Fitting a minibinder to a DUF4279 protein from Pseudomonas

The site on this Pseudomonas DUF4279 domain-containing protein posed a mixed chemical problem. Its strands offered backbone groups in need of hydrogen bonds alongside greasy side chains, while a nearby loop carried positive charge. A binder had to accommodate all three with one fold.

Target sequence: MTFREFNMPAEEVARLAGVTPELSGNQGEPKRPGSKTLLNKSYVIFSKNLPEDSDMAEDLSFFLSELGGVEKIMHMKEVVSPKFIEFNFYLPSRTSETIQDGYLSYENIEAMYNLKATIGFNYF

Starting binder sequence: SPLKMSEEEFKELFQQLVELKQLLEIFSDDDDGDDDEDDKELKSYYFEAKDIFNRSNYPDYIYKIS

The predicted pose of the binder on its target:
């Protein structure tokens, strides 16, 4: 789950989540350590590694639960006011039939709609 | 010929690929649309890592959600 483009410290977003982000950055900080180029936008990324043979719908449901549930994420959205809320799957493209036939449940779609979030599928 | 690597080496490469893709997506939101030297360097690392990943033996079980 990625929050992008907001006007508070990324550390405060992490504190509200109660979960350690995988990556974060503040507007005006270097894009990378030692970079002369600065971040234009703040961001916070929360991530989870997924087991083999897992179901996409169950994985998204479990990930939302680990983040504290849709109601808590809605509260974070209200406090942080990010321009974008994004969910992304990162998938191997060539070896698993179950991953190629992935789907989302009705409850997953409802959660994304209520959050006004996008969901992306990134194949390698 | 396919590259052989350990399961741990493959997991590390996959995590590097995901991180590079996430950073490139974050940096691509510049309103001017210009690539800077950091963007060009990260793109180079991403495509190099992706090529190595695609030439390796895939384990059946590595993926991620963010």
């Amino acid at each position: 789950m990625t929050f992008r483009e907001f006007n508070m410290p990324a550390e405060e977003v992490a504190r509200l989540a109660g979960v350690t982000p995988e990556l974060s950055g503040n507007q005006g900080e270097p894009k990378r350590p030692g970079s002369k180029t600065l971040l234009n936008k703040s961001y916070v990324i929360f991530s989870k590694n997924l087991p083999e043979d897992s179901d996409m719908a169950e994985d998204l449901s479990f990930f939302l639960s680990e983040l504290g549930g849709v109601e808590k994420i809605m509260h974070m959205k209200e406090v942080v006011s990010p321009k974008f809320i994004e969910f992304n799957f990162y998938l191997p493209s060539r070896t698993s039939e179950t991953i190629q036939d992935g789907y989302l449940s009705y409850e997953n779609i409802e959660a994304m709609y209520n959050l006004k979030a996008t969901i992306g599928f990134n194949y390698f | 010929s396919p590259l052989k690597m350990s399961e741990e080496e493959f997991k590390e490469l996959f995590q590097q690929l995901v991180e590079l893709k996430q950073l490139l997506e974050i940096f691509s939101d510049d309103d001017d649309g210009d690539d800077d030297e950091d963007d060009k360097e990260l793109k180079s690392y991403y495509f190099e890592a992706k090529d190595i990943f695609n030439r390796s033996n895939y384990p059946d079980y590595i993926y991620k959600i963010s």

All structures and binding outcomes here came from computer prediction, and none was measured in an experiment.

The 66-residue binder had two helices, a loop rich in acids between them, and a terminal strand. Each mutant was built on the best design so far, the current lead, and compared with it. Edits always refer to binder residues.

The first mutant carried E19Y, L42V and Y61V. E19 in the first helix had touched target L23, L42 in the second had rested on target R32, and Y61, just before the strand, had paired its backbone with target E52. Together the edits gave a severely compromised predicted affinity. No reliable pose emerged, so the contacts could not reveal the cause.

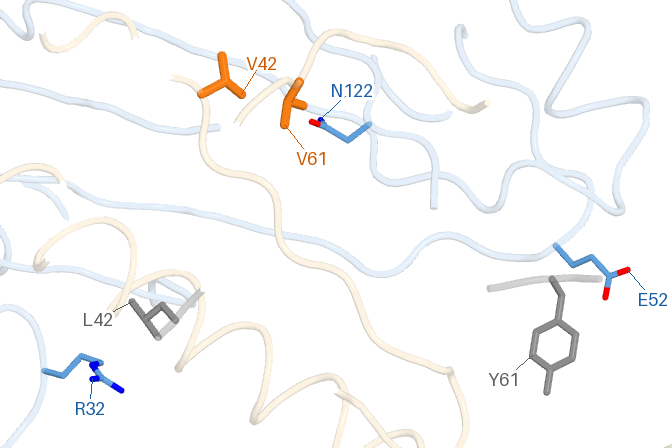
Y61V and L42V, overlaid on the earlier pose near target R32, E52 and N122, with old side chains gray, new ones orange and target residues blue. Only one of the repeated predictions is pictured each time, with dashes for its possible hydrogen bonds; the text counts only contacts that most of the models share.

F27M and Y63L came next. F27 had lain against target K31 and L39, while strand residue Y63 had nestled among target L50, P51, L91, P92 and I99 and hydrogen-bonded to P51 and S54. The mutant was expected to fall short of the current lead. M27 touched target K31 and R32. L63 kept its backbone pairing but packed only against target P92, suggesting that leucine could replace neither the ring nor the hydroxyl of tyrosine.

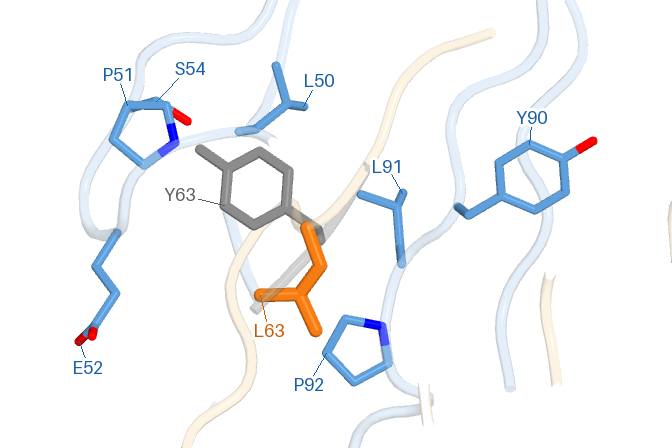
Y63L with target L50, P51, S54, L91 and P92.

Another mutant combined F10A, at a first-helix position without a lasting target contact, with L42V, at the leucine beside target R32. Predicted binding declined steeply, and the complex could not be modelled reliably. Losing the phenylalanine may have loosened the binder's own core, but suspicion also fell on the recurring valine, a poorer helix former than leucine.

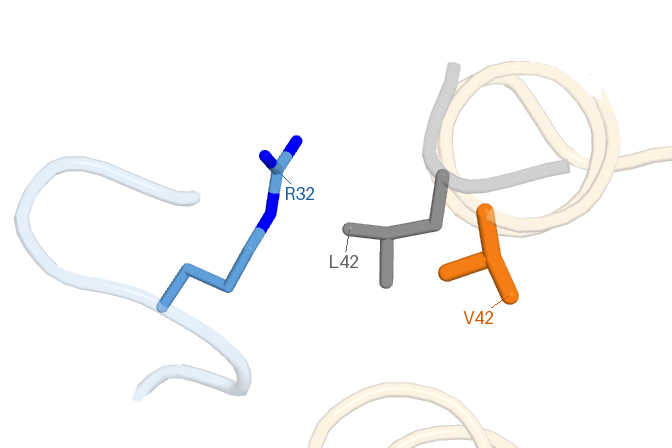
L42V overlaid on the earlier pose beside target R32.

D60E and Y61V altered the loop before the strand, where D60 had grazed target T95 and S96 and Y61 had met target E52. The computed interaction was essentially unaffected, and the current lead stayed. E60 approached the like charge of target E52, and V61 packed against target R94 and T95. Valine could evidently be tolerated at 61, strengthening the case against L42V.

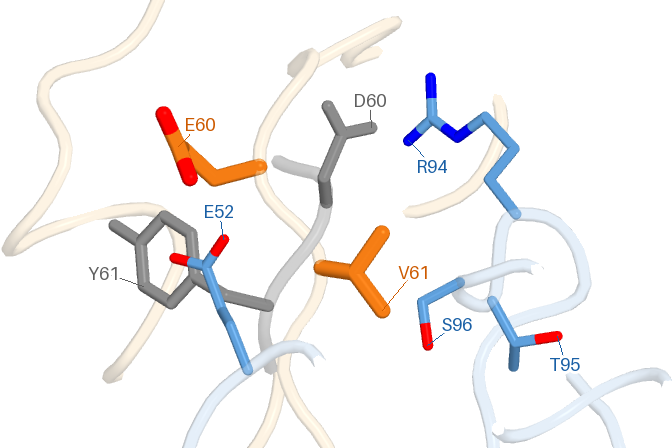
Y61V and D60E with target E52, R94, T95 and S96.

Y46F, F53R and Y61A changed three aromatic residues. Y46 and F53 had pressed on target F124 from the second helix, and Y61 on target E52. According to the model, the edits likely diminished binding greatly, and no trustworthy pose remained. A charged arginine in a greasy cluster was a plausible cause, though untested alone.

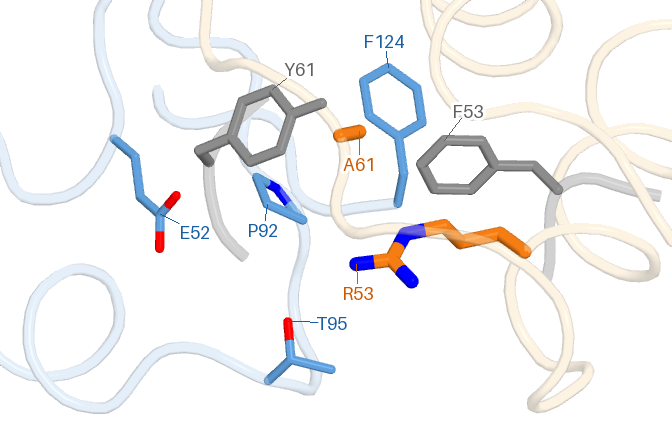
F53R and Y61A overlaid on the earlier pose near target E52, P92, T95 and F124.

The next mutant held Q22F, D30E and Y61N. Q22 had packed against target I45 and Y90, D30 had hydrogen-bonded to target N40, and Y61 had paired with target E52. For predicted binding, the combination was detrimental. F22 and E30 kept the same partners, whereas N61 still touched target E52 but lost the backbone bond. That loss may have contributed, but the contacts gave no clear explanation.

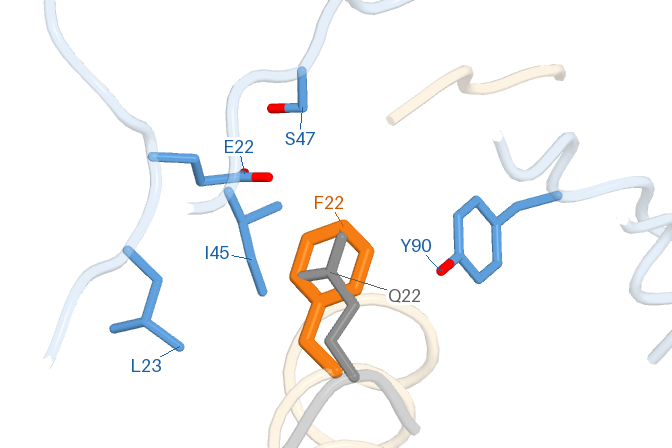
Q22F with target E22, L23, I45, S47 and Y90.

D29E, Y61R and S66N followed. D29 had formed a salt bridge with target R4, Y61 had adjoined target E52, and terminal S66 had paired its backbone with target M1 and N88. The modelled affinity was compromised. N66 kept its pairing and gained contacts, but R61 lost its backbone bond. E29 retained the bridge while nearing target E86 as well as E5, so the longer acid perhaps met more repulsion.

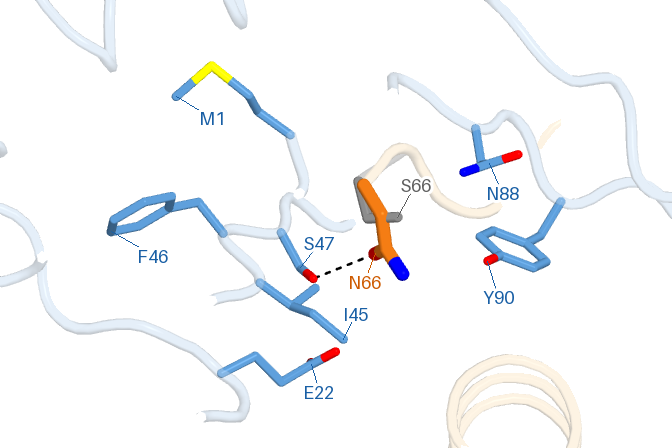
S66N with target M1, I45, S47, N88 and Y90.

Q22L and I65A changed the glutamine on target I45 and Y90 and the strand isoleucine that had reached target K48, L50, L60, F63 and F89. This mutant was expected to bind less well than the current lead. L22 added a contact with target L23, but A65 packed only against target L50 and F89. Its backbone pairing survived, which pointed to an underfilled hydrophobic pocket as the likely cost.

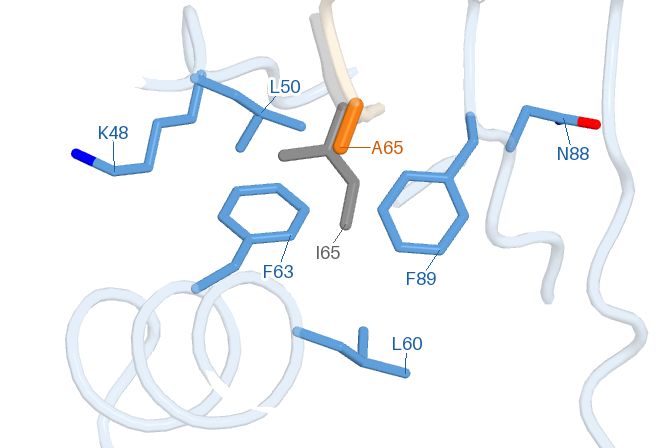
I65A with target K48, L50, L60, F63 and F89.

L42V, D60S and Y61V were then combined, replacing the leucine on target R32, the aspartate skirting target T95 and S96, and the tyrosine on target E52. Predicted binding dropped sharply, with no dependable pose. The earlier mutant edited only at 60 and 61 had held its ground, so L42V was again the main suspect.

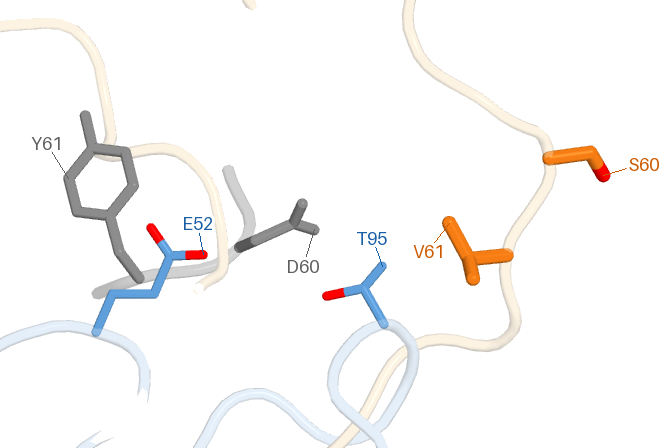
D60S and Y61V overlaid on the earlier pose near target E52 and T95.

L17I, E19R and F27Y all lay in the first helix, where L17 had touched target F124, E19 target L23, and F27 target K31 and L39. The modelled interaction was about the same, and the edits were not kept. I17 still met target F124, R19 only brushed the surface, and Y27 preserved its packing while hydrogen-bonding to the backbone of target K31. Similar shapes apparently sufficed at 17 and 27.

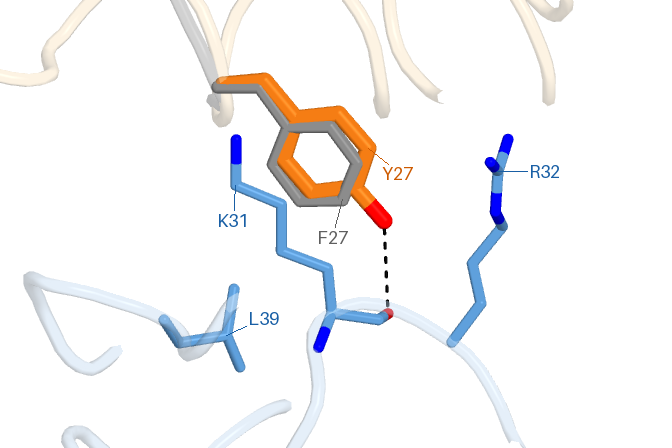
F27Y with target K31, R32 and L39.

Another mutant carried E19Q, D36E and I65P. E19 had touched target L23, loop residue D36 had bound target K31 and T37, and I65 had paired with target K48 and filled the pocket. The model indicated that the edits likely weakened binding. The pose shifted, E36 and P65 held no stable contacts, and Y63 lost its pairing with target L50. Proline lacks an amide hydrogen and probably disrupted the strand.

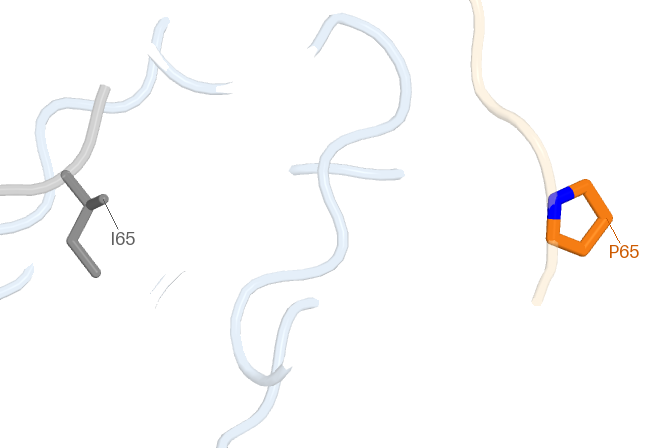
I65P, with the old binder overlaid on the new pose and no target residue near enough to draw.

E25R and D60A changed two peripheral acids, first-helix E25 near target Y90 and N122, and D60 near target T95 and S96. As far as predicted binding went, the pair was neutral and was set aside. R25 hydrogen-bonded to target N122 and A60 stayed at the margin, suggesting that neither acid had been essential.

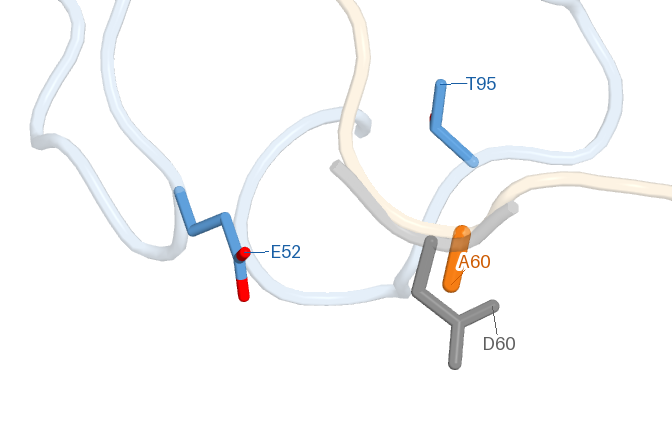
D60A with target E52 and T95.

V18M, I65M and S66D came next. V18 had packed against target Y90 and F124, I65 had occupied the pocket, and S66 had lain against target S47. The mutant's computed affinity was reduced, and its pose was uncertain. Flexible methionines may have fitted less well than compact branched residues, but no contacts were available to check this.

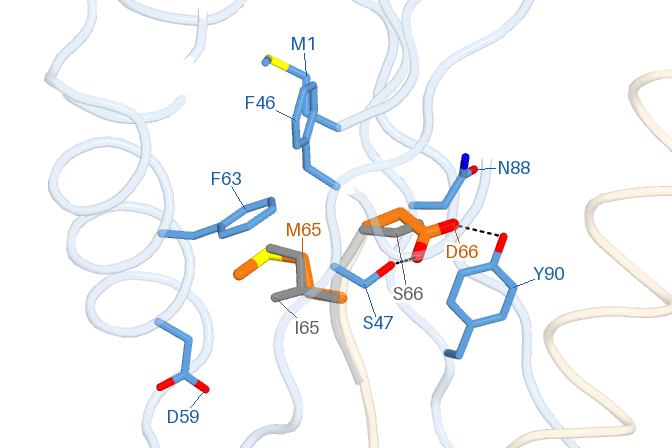
I65M and S66D with target M1, S47, D59, F63, N88 and Y90.

Y58E and S66N replaced a loop tyrosine that had skimmed target R94 and the serine paired with target M1 and N88. The mutant was expected to trail the current lead. E58 stayed near target R94, but the pose moved and N66 had no lasting contact. Asparagine had kept the pairing in an earlier mutant, so it did not by itself explain the shift.

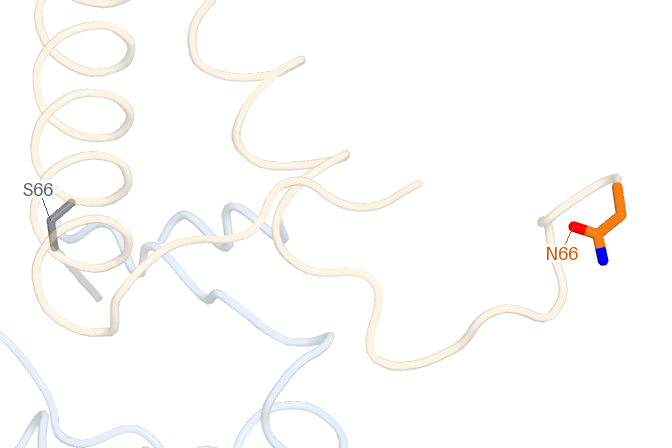
S66N, with the old binder overlaid on the new pose and no target residue within drawing range.

Y45E and D60S changed a second-helix tyrosine with no regular target contact and the aspartate beside target T95 and S96. Predicted binding improved, and this mutant became the current lead, carrying both edits forward. E45 formed a salt bridge with target R32, taking over from binder E41, while S60 lay lightly against target E52. A better-placed acid may have helped, as may removing a charge near target E52, but the two effects were not separated.

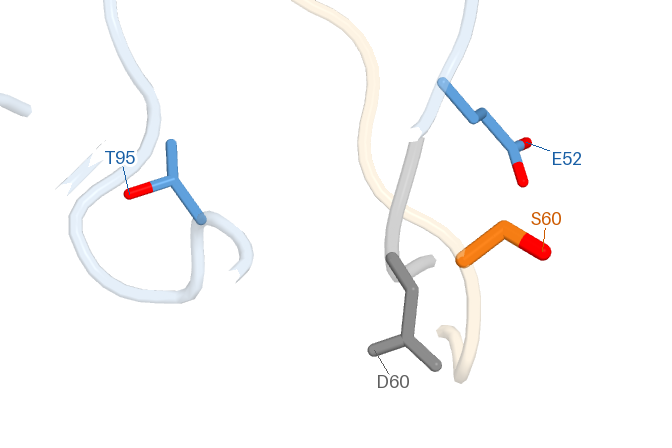
D60S with target E52 and T95.

V18L, L23D and I26F were made along the first helix. V18 had packed on target Y90 and F124, binder L23 on the target's own L23, and I26 on target R4 and Y43. The computed interaction suffered badly, leaving no credible pose. Two bulkier side chains and a new charge probably spoiled a closely fitted hydrophobic face.

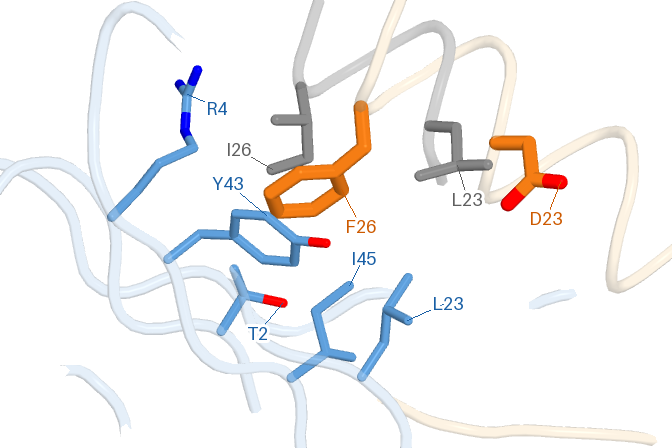
I26F and L23D with target T2, R4, L23, Y43 and I45.

E25Q and L42V altered the glutamate at the fringe of target N88, Y90 and N122 and the leucine on target R32. By the model's account, they likely diminished binding severely, and the pose was unresolved. Position 25 had already tolerated arginine, whereas every mutant containing L42V had fared this badly. Leucine probably supported the helix and its seat on the target loop, although L42V was never tested alone.

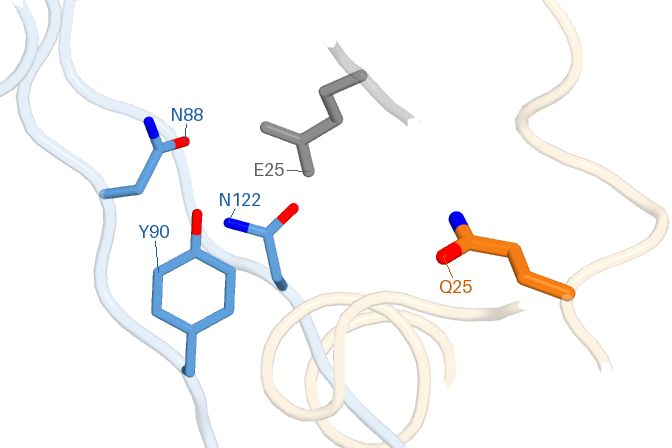
E25Q overlaid on the earlier pose near target N88, Y90 and N122.

P2R, P59K and Y61V replaced two loop prolines that had no persistent target contact and the tyrosine, which by then packed against target E52 and T95. For predicted binding, the set was strongly beneficial, and all three edits passed into the current lead. V61 paired its backbone with target E52, K59 grazed target T95, and R2 lay near the like charge of target R94. Binder F10 reached target P92, and binder E25 hydrogen-bonded to target Y90. The loop may have settled better without its proline and with strand-favoring valine, but Y61V had brought no gain with D60E, and no single edit could be credited.

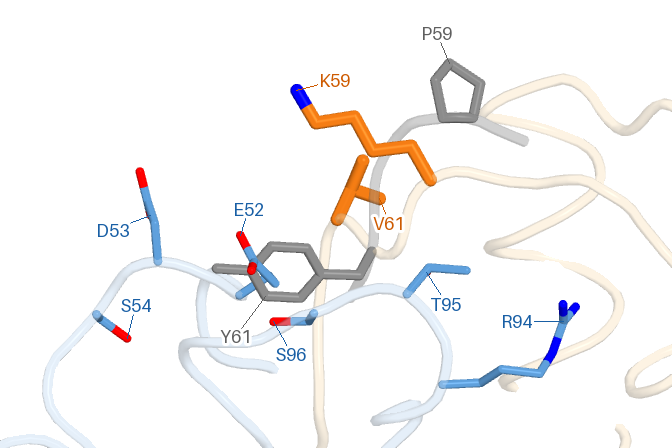
Y61V and P59K with target E52, D53, S54, R94, T95 and S96.

E19Y, F27N and I62P changed residues that had packed, respectively, against target L23, against target K31, R32 and L39, and against target N49 and L50. The resulting predicted affinity was heavily compromised. Y19 kept its contact, N27 turned to hydrogen bonds with target L38 and N40, and P62 scarcely reached the target. Binder F10 and F14 both left target P92. A lost aromatic ring and a proline in the strand were each plausible causes.

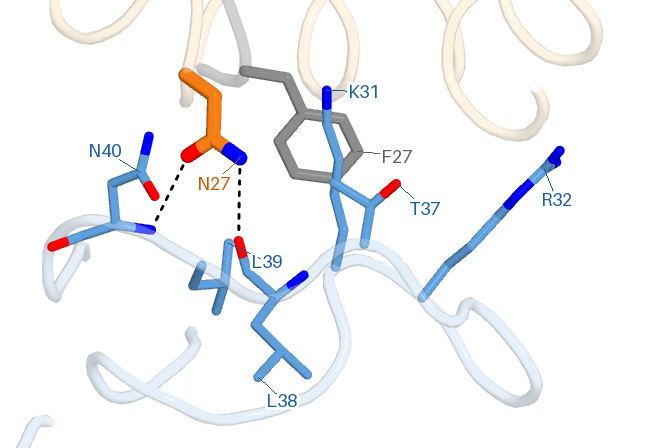
F27N with target K31, R32, T37, L38, L39 and N40.

The best design overall therefore carried P2R, Y45E, P59K, D60S and Y61V. It had a confidently modelled interface and was predicted to bind far better than the starting binder.

Final binder sequence: SRLKMSEEEFKELFQQLVELKQLLEIFSDDDDGDDDEDDKELKSEYFEAKDIFNRSNYKSVIYKIS

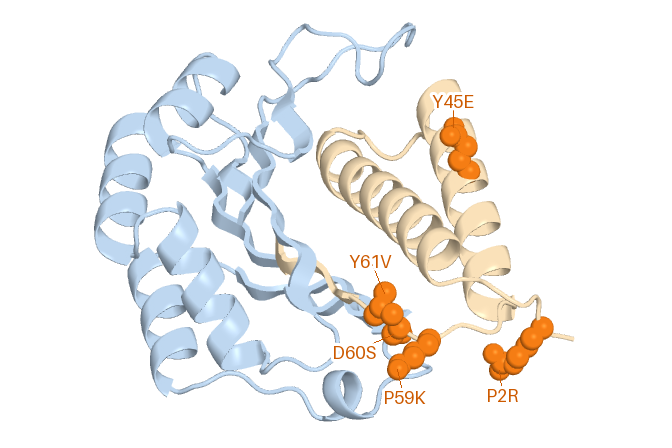
The final complex, with the target pale blue, the binder pale orange and side chains that differ from the start as orange spheres.

The predictions favored a binder whose terminal strand paired with the target backbone on both sides, along target K48, L50 and E52 and along target N88 and Y90. That strand was best served by tyrosine at 63 among target L50, P51, L91 and P92, isoleucine at 65 against target L60, F63 and F89, and a small serine at 66. On the helices, the predictions favored compact hydrophobic residues at binder 18, 23 and 26, an aromatic ring at 27, leucine at 42, and aromatics at 46 and 53 over target F124. Acids at binder 29, 36, 39 and 45 complemented target R4, K31 and R32, and the preferred approach to the strand was K59, S60 and V61.

Binder positions 19, 25 and 60 appeared more forgiving. Because edits always came in groups, the cautions remained inferences, but the predictions argued against valine at 42, proline in the strand, smaller side chains at 63 or 65, and charge or added bulk in the hydrophobic helix faces.